The binder covered a surface of the bacterial addiction module antitoxin RelB where strands and loops rich in arginine and lysine lie beside a helix near the end of the chain.

Target sequence: MNFQVEFRPEVHSDLDRIPKNVQVRIKKAIATRLEIAPQHYGERLRRSLLGLWKLRVGDYRVVYELQNSKVTIWMIAHRKEVYEEIGKRWSKYEH

The starting design was a 92-residue minibinder that met this surface with two helices: MTLEELEAEYAALFAEHKKVMKAGIKRFKKLLKKAEKSKKGEKEANEYERRLDAIEDRLGYPILKVAKKIKKEREKLRKASKGGKSGKKARR

Backbone model:
């Protein structure tokens, strides 16, 4: 079974701030892992939150929501920044 | 528990979560600098990242519980106000 992958608008800005060669590797990882078996390749974040998951691609993290057969990409960030960005974006989205 | 008490509890839990995560992120960034220099440093950073994920999970659960209680209480108050004013209840 293949999963439908969608991107939240904020992700376009996330990608623009990432070097192009890394963008290519991240997009490939999304296509080869998240479209195929997101529950196998990702790690669940916050069991109490809307099914958020994290995929590791080198030093970058792809944060996504998994619902049935749909993957929604919430953010893409370097691992040094991802937790801080989660905090910032979460307070906006939770309310 | 009143809505005001629940909202105060939510604010306190959220502030503690933010404080703990800020400290953890600071340490993680230091470990990432060491990770650039050795495989041992990389392994330490990876282990600490998993610990951060677990801490985020543990601290988030109480916040979600209180948030659900707040939503229920707000809905009860909304229904009580609406039910007393709407008059849409079937007459019997």
């Amino acid at each position: 079974m293949n999963f439908q992958v969608e991107f939240r608008p904020e992700v376009h800005s996330d990608l623009d701030r990432i070097p192009k060669n890394v963008q290519v590797r991240i997009k490939k990882a999304i296509a080869t892992r998240l479209e195929i078996a997101p529950q196998h390749y990702g790690e669940r974040l916050r069991r109490s939150l809307l099914g958020l998951w994290k995929l590791r691609v080198g030093d970058y993290r792809v944060v996504y929501e998994l619902q049935n057969s749909k993957v929604t990409i919430w953010m893409i960030a370097h691992r040094k920044e991802v937790y801080e960005e989660i905090g910032k974006r979460w307070s906006k989205y939770e309310h | 528990m009143t809505l005001e008490e629940l909202e105060a509890e939510y604010a306190a839990l959220f502030a503690e979560h933010k404080k703990v995560m800020k400290a953890g992120i600071k340490r993680f960034k230091k470990l990432l600098k060491k990770a650039e220099k050795s495989k041992k440093g990389e392994k330490e950073a990876n282990e600490y990242e998993r610990r951060l994920d677990a801490i985020e999970d543990r601290l988030g659960y109480p916040i979600l519980k209180v948030a659900k209680k707040i939503k229920k209480e707000r809905e009860k108050l909304r229904k009580a106000s609406k039910g007393g004013k709407s008059g849409k209840k079937a007459r019997r």

All structures and binding effects described here were predicted by computation, and none was measured. Every mutation was made in the binder, whose first helix held positions 10 to 32 and whose second held positions 42 to 67.

## Variant 1

Tyrosine 10, which grazed target Glu94, was changed to phenylalanine, and leucine 52, which lay against target Tyr83, to alanine. The pair was predicted to be detrimental relative to the start. No reliable binding arrangement emerged, perhaps because alanine covered less of the target's ring.

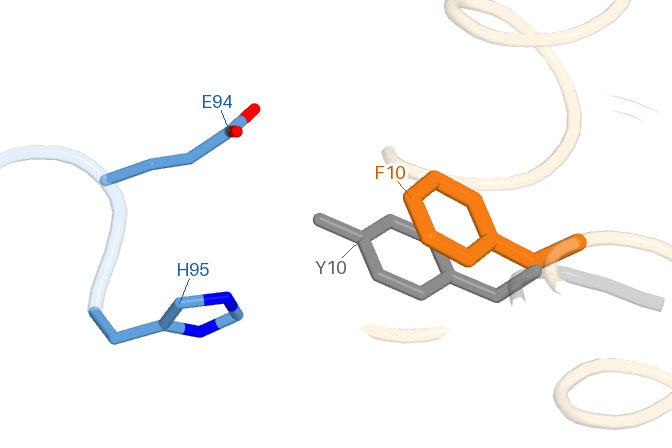
Tyrosine 10 to phenylalanine, overlaid on the earlier pose near target Glu94 and His95, with the old side chain gray, the new orange and target residues blue. In every panel, a dashed line is a polar contact in that particular model; some don't hold up in repeat predictions, and the text doesn't count them.

## Variant 2

This variant changed histidine 17 to isoleucine and aspartate 57 to leucine. The histidine had brushed target Arg46, and the aspartate had hydrogen-bonded to the backbone of target Arg46 and Arg47. Predicted binding was preserved, and the starting design was retained. Ile17 made no lasting contact, but Leu57 rested against both arginines, possibly offsetting the lost hydrogen bonds.

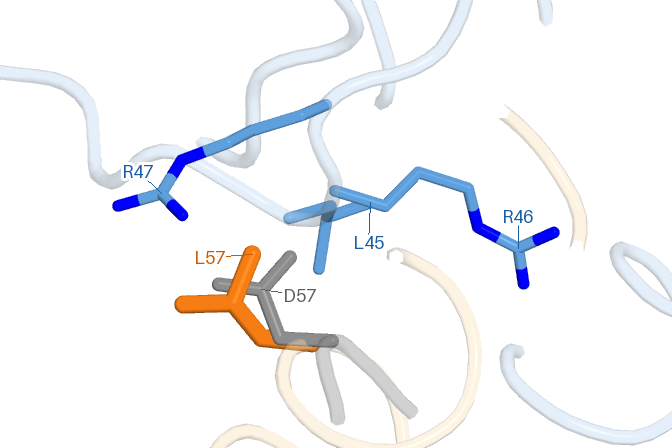
Aspartate 57 to leucine, beside target Leu45, Arg46 and Arg47.

## Variant 3

Phenylalanine 28, against target Arg79 and Tyr83, went to tryptophan. Glutamate 49, salt-bridged to target Lys54, Arg56 and Arg61, went to phenylalanine. With these changes, binding was expected to be poorer. The binder could not be placed with confidence, plausibly because the basic cluster had lost an acidic partner.

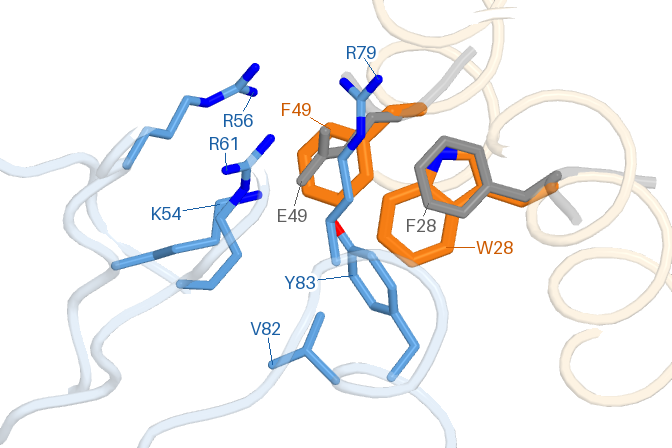
Glutamate 49 to phenylalanine and phenylalanine 28 to tryptophan, overlaid on the earlier pose near target Lys54, Arg56, Arg61, Arg79 and Tyr83.

## Variant 4

Isoleucine 25, against target Tyr83 and Glu84, was changed to glutamate, and the backbone-binding aspartate 57 to methionine. With both in place, modelled engagement was worse than for the starting design. The pose was uncertain, though repulsion between Glu25 and target Glu84 may have contributed.

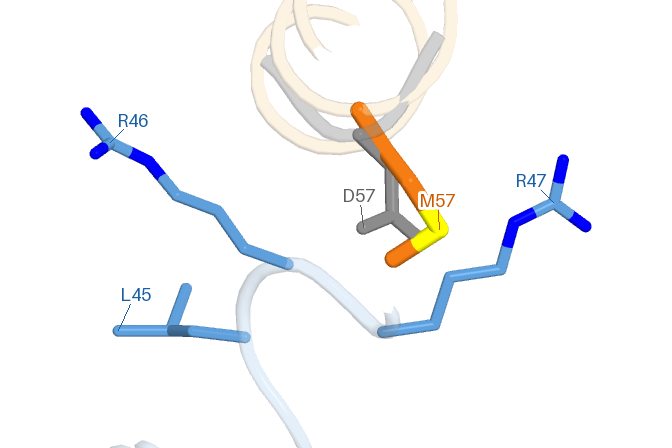
Aspartate 57 to methionine, overlaid on the earlier pose near target Leu45, Arg46 and Arg47.

## Variant 5

Glutamate 49, the basic cluster's partner, went to alanine, and aspartate 57, beside target Arg46, to asparagine. The interface was computed to bind worse, with no dependable pose. Since position 57 had tolerated losing its charge, removal of the glutamate seemed the likelier cause.

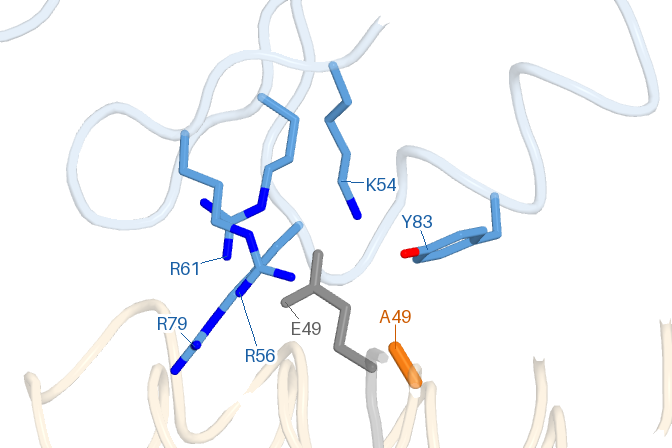
Glutamate 49 to alanine, overlaid on the earlier pose near target Lys54, Arg56 and Arg61.

## Variant 6

Phenylalanine 14, which had no consistent contact, was changed to tyrosine, and leucine 64, against target Ser48, to serine. The pair was predicted to be beneficial, making this the best design so far.

Tyr14 packed against target Trp90, and Ser64 hydrogen-bonded to the backbone of target Arg47 and Ser48. Binder Tyr10 also gained a hydrogen bond to target Glu94, and binder Asp57 a salt bridge to target Arg46. Either the aromatic packing or a small hydroxyl's fit to the loop could have helped.

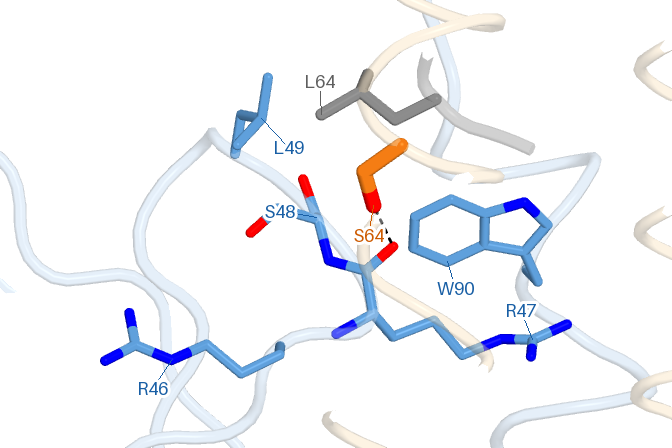
Leucine 64 to serine, beside target Arg47, Ser48 and Leu49.

## Variant 7

Building on variant 6, tyrosine 10, bonded to target Glu94, went to arginine, and phenylalanine 28, against target Arg79 and Tyr83, to tyrosine. Predicted binding improved, and both mutations were carried forward.

Arg10 only brushed target His95, while Tyr28 stayed against target Tyr83. Binder Asp53 gained contact with target Leu45, and binder Asp57 traded its salt bridge for contacts with target Arg47, but Ser64 lost its backbone bonds. These mixed shifts did not clearly explain the gain.

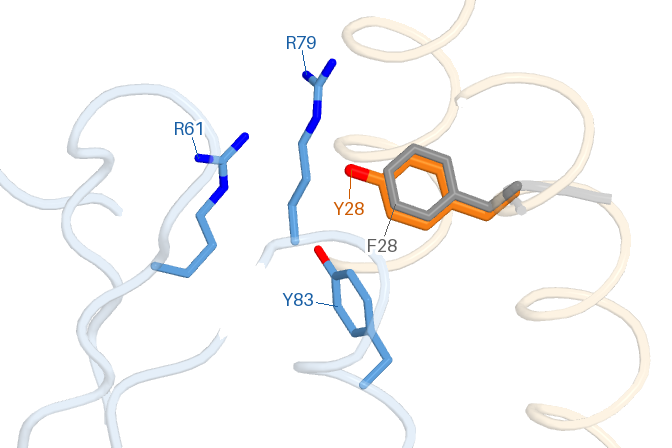
Phenylalanine 28 to tyrosine, beside target Arg61, Arg79 and Tyr83.

## Variant 8

Isoleucine 25, against target Tyr83 and Glu84, was changed to glutamine. Glutamate 56, which touched target Leu45 and salt-bridged to target Arg46, was changed to aspartate. Binding was expected to be poorer than for variant 7, which remained the base. Gln25 hydrogen-bonded to the backbone of target Lys80 and Glu84, but Asp56 made no stable contact, suggesting that it was too short to reach.

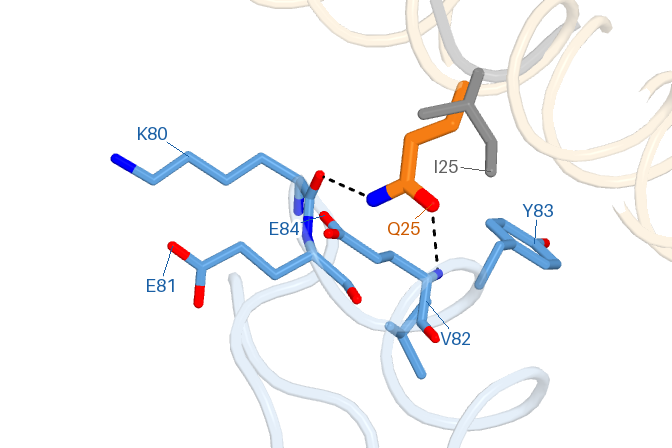
Isoleucine 25 to glutamine, beside target Lys80, Tyr83 and Glu84.

## Variant 9

Isoleucine 25 to glutamine was now paired with alanine 67 to serine, at a site that had grazed target Glu94. With these in place, modelled engagement surpassed that of variant 7, and this became the best design so far.

Gln25 hydrogen-bonded to the backbone of target Arg79, Lys80, Val82, Tyr83 and Glu84, and Ser67 bonded to target Glu94. Binder His17 settled against target Ile86, and binder Lys18 and Met21 against target Gly87. An amide both donates and accepts hydrogen bonds, which probably suited the backbone where the target's helix begins. Variant 8 showed, however, that glutamine did not guarantee a gain.

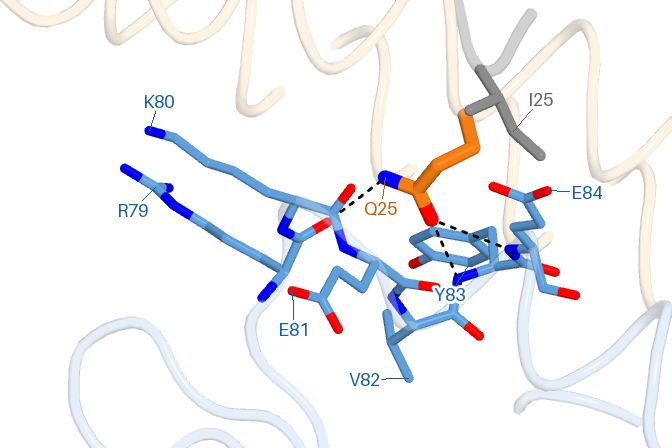
Isoleucine 25 to glutamine, beside target Arg79 through Glu84.

## Variant 10

Lysine 18, against target Gly87, went to tyrosine, and glutamate 56, salt-bridged to target Arg46, to glutamine. The interface was computed to bind about the same, so variant 9 was kept. Tyr18 lay against target Gly87 and Lys88, while Gln56 made only glancing contacts. The salt bridge was apparently dispensable, unless the tyrosine compensated.

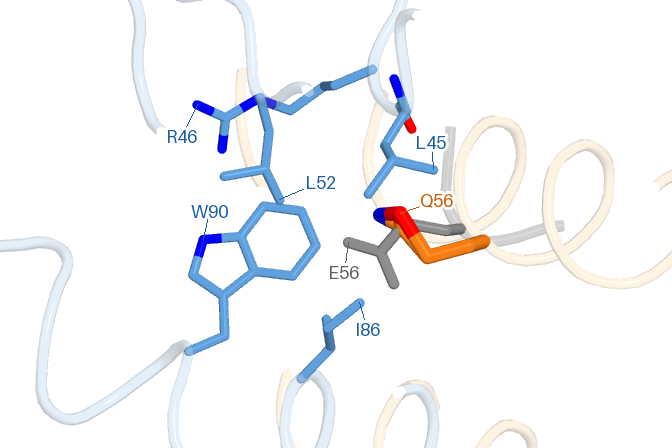
Glutamate 56 to glutamine, among target Leu45, Arg46, Leu52, Ile86 and Trp90.

## Variant 11

The backbone-binding glutamine 25 was changed to tyrosine, and glutamate 56, partner of target Arg46, to tryptophan. The pair was predicted to be strongly detrimental. Trp56 reached target Ile86 and Trp90, but Tyr25 kept a backbone bond only to target Lys80. Binder His17, Lys18 and Met21 lost their packing, suggesting that added bulk displaced the first helix.

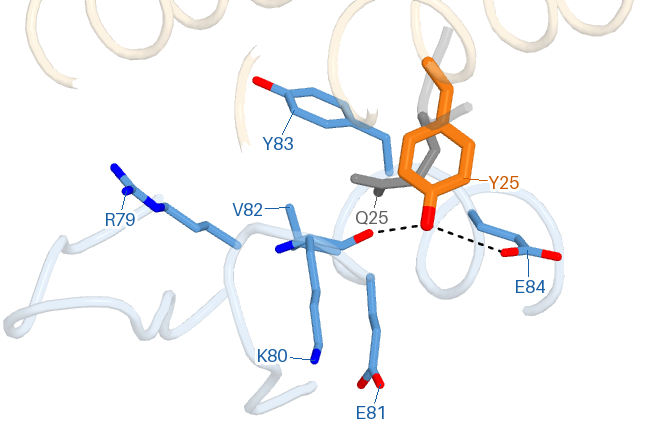
Glutamine 25 to tyrosine, beside target Arg79 through Glu84.

## Variant 12

Tyrosine 28, against target Arg79 and Tyr83, went to glutamine. Aspartate 53, salt-bridged to target Lys54 and hydrogen-bonded to target Tyr83, went to methionine. Predicted binding was severely impaired. Gln28 merely skimmed target Arg79, and Met53 touched the aspartate's partners without polar bonds. Both changes may have loosened the hold on target Tyr83.

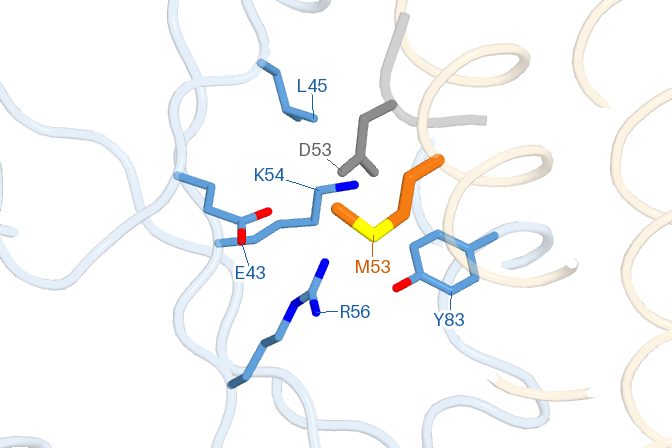
Aspartate 53 to methionine, beside target Leu45, Lys54 and Tyr83.

## Variant 13

Methionine 21, against target Tyr83 and Gly87, was changed to tyrosine, and leucine 32, against target Arg79 and Lys80, to glutamate. Binding was expected to be far poorer, and no trustworthy pose was found. A rigid ring may have crowded the target helix, or glutamate may have replaced leucine's packing poorly.

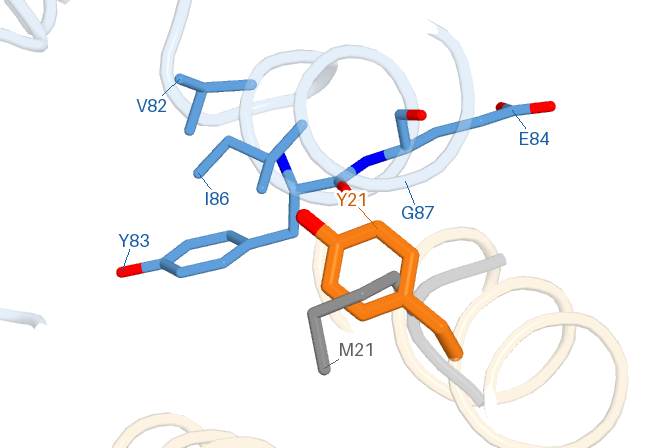
Methionine 21 to tyrosine, overlaid on the earlier pose near target Tyr83, Ile86 and Gly87.

## Variant 14

Glutamate 49, bonded to the basic cluster and target Tyr83, went to tryptophan, and leucine 52, against that same tyrosine, to methionine. Modelled engagement was far worse than for the best design so far. As with every replacement of Glu49, placement was uncertain, pointing to a need for its charge, although it was never changed alone.

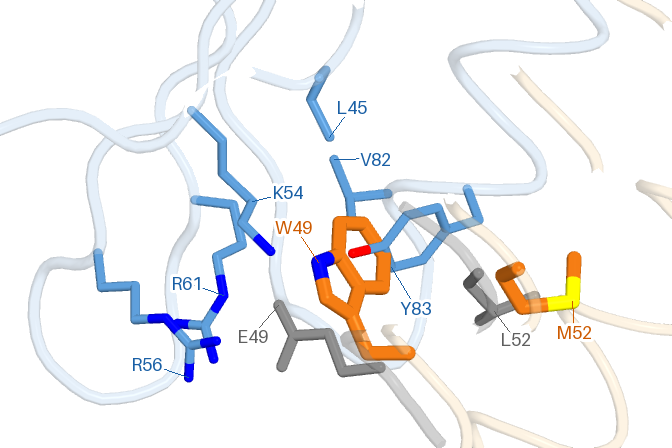
Glutamate 49 to tryptophan and leucine 52 to methionine, overlaid on the earlier pose near target Lys54, Arg56, Arg61 and Tyr83.

## Variant 15

Arginine 10, now grazing target Glu94, was changed to asparagine, and the backbone-binding glutamine 25 to histidine. The interface was computed to bind much worse. Asn10 had no persistent contact, His25 hydrogen-bonded only to the backbone of target Lys80, and the first helix again lost packing at target Ile86 and Gly87. A polar ring apparently could not mimic the flexible amide.

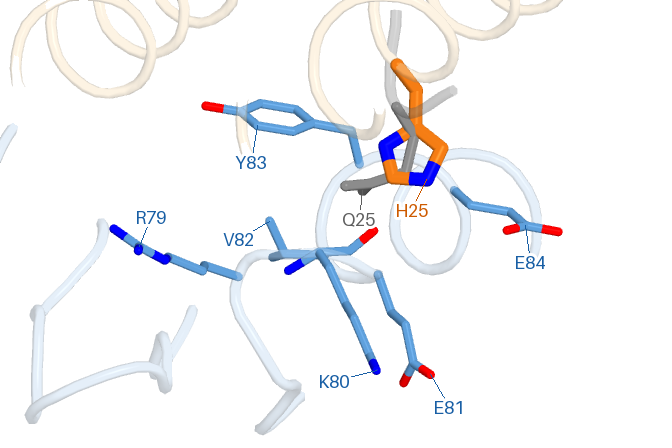
Glutamine 25 to histidine, beside target Arg79 through Glu84.

## Variant 16

Lysine 22, against target Glu84, went to arginine, and lysine 65, which brushed target Leu49, to glutamine. The pair was predicted to be inconsequential and was not kept. Gln65 made no regular contact, while Arg22 added a salt bridge to target Glu84, perhaps too exposed to water to matter.

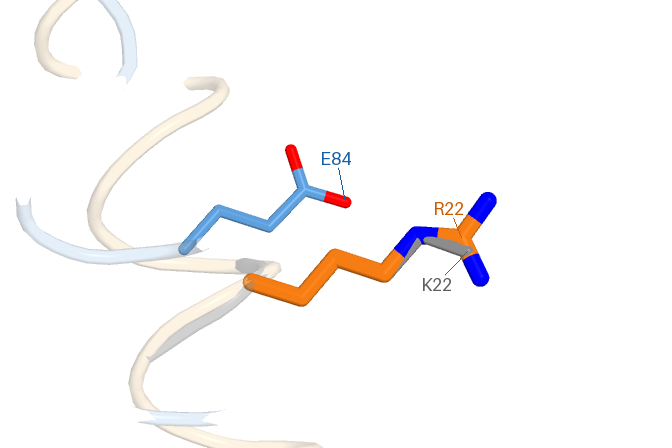
Lysine 22 to arginine, beside target Glu84.

## Variant 17

The backbone-binding glutamine 25 was changed to phenylalanine, and glutamate 42, salt-bridged to target Arg79, to proline. Predicted binding was greatly impaired, and the binder's position was unresolved. Phenylalanine's side chain cannot make the amide's hydrogen bonds, and proline removes a charge and can distort a helix, so either could have been responsible.

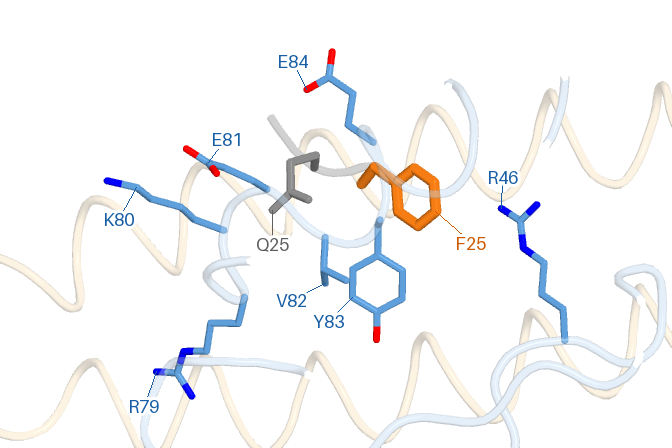
Glutamine 25 to phenylalanine, overlaid on the earlier pose near target Arg79 through Glu84.

## What the predictions favored

Variant 9 was the best overall, predicted to bind far better than the start. It carried Arg10, Tyr14, Gln25, Tyr28, Ser64 and Ser67.

Final sequence: MTLEELEAERAALYAEHKKVMKAGQKRYKKLLKKAEKSKKGEKEANEYERRLDAIEDRLGYPISKVSKKIKKEREKLRKASKGGKSGKKARR

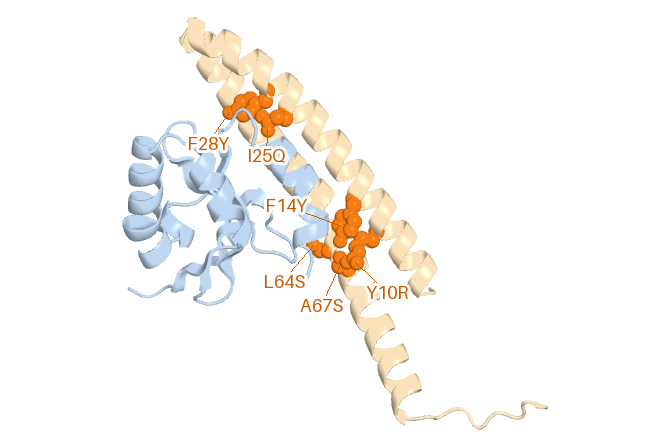
The final complex, with the target pale blue, the binder pale orange and side chains that differ from the start as orange spheres.

Because mutations came in pairs, individual preferences remained inferences. The predictions favored acids at binder positions 49 and 53, facing the target's basic strands, and at 42, facing target Arg79. They favored enclosing target Tyr83 with an aromatic ring at binder position 28 and aliphatic chains at 21 and 52, with leucine nearby at 32 and glutamine at 25 to bind the target backbone. At the edges, they favored tyrosine at binder position 14, against target Trp90, and serines at 64 and 67.

Binder positions 18, 22 and 65 tolerated the changes tried. The predictions argued against rings or an acid at 25, loss of the charge at 49, and thinner packing around target Tyr83.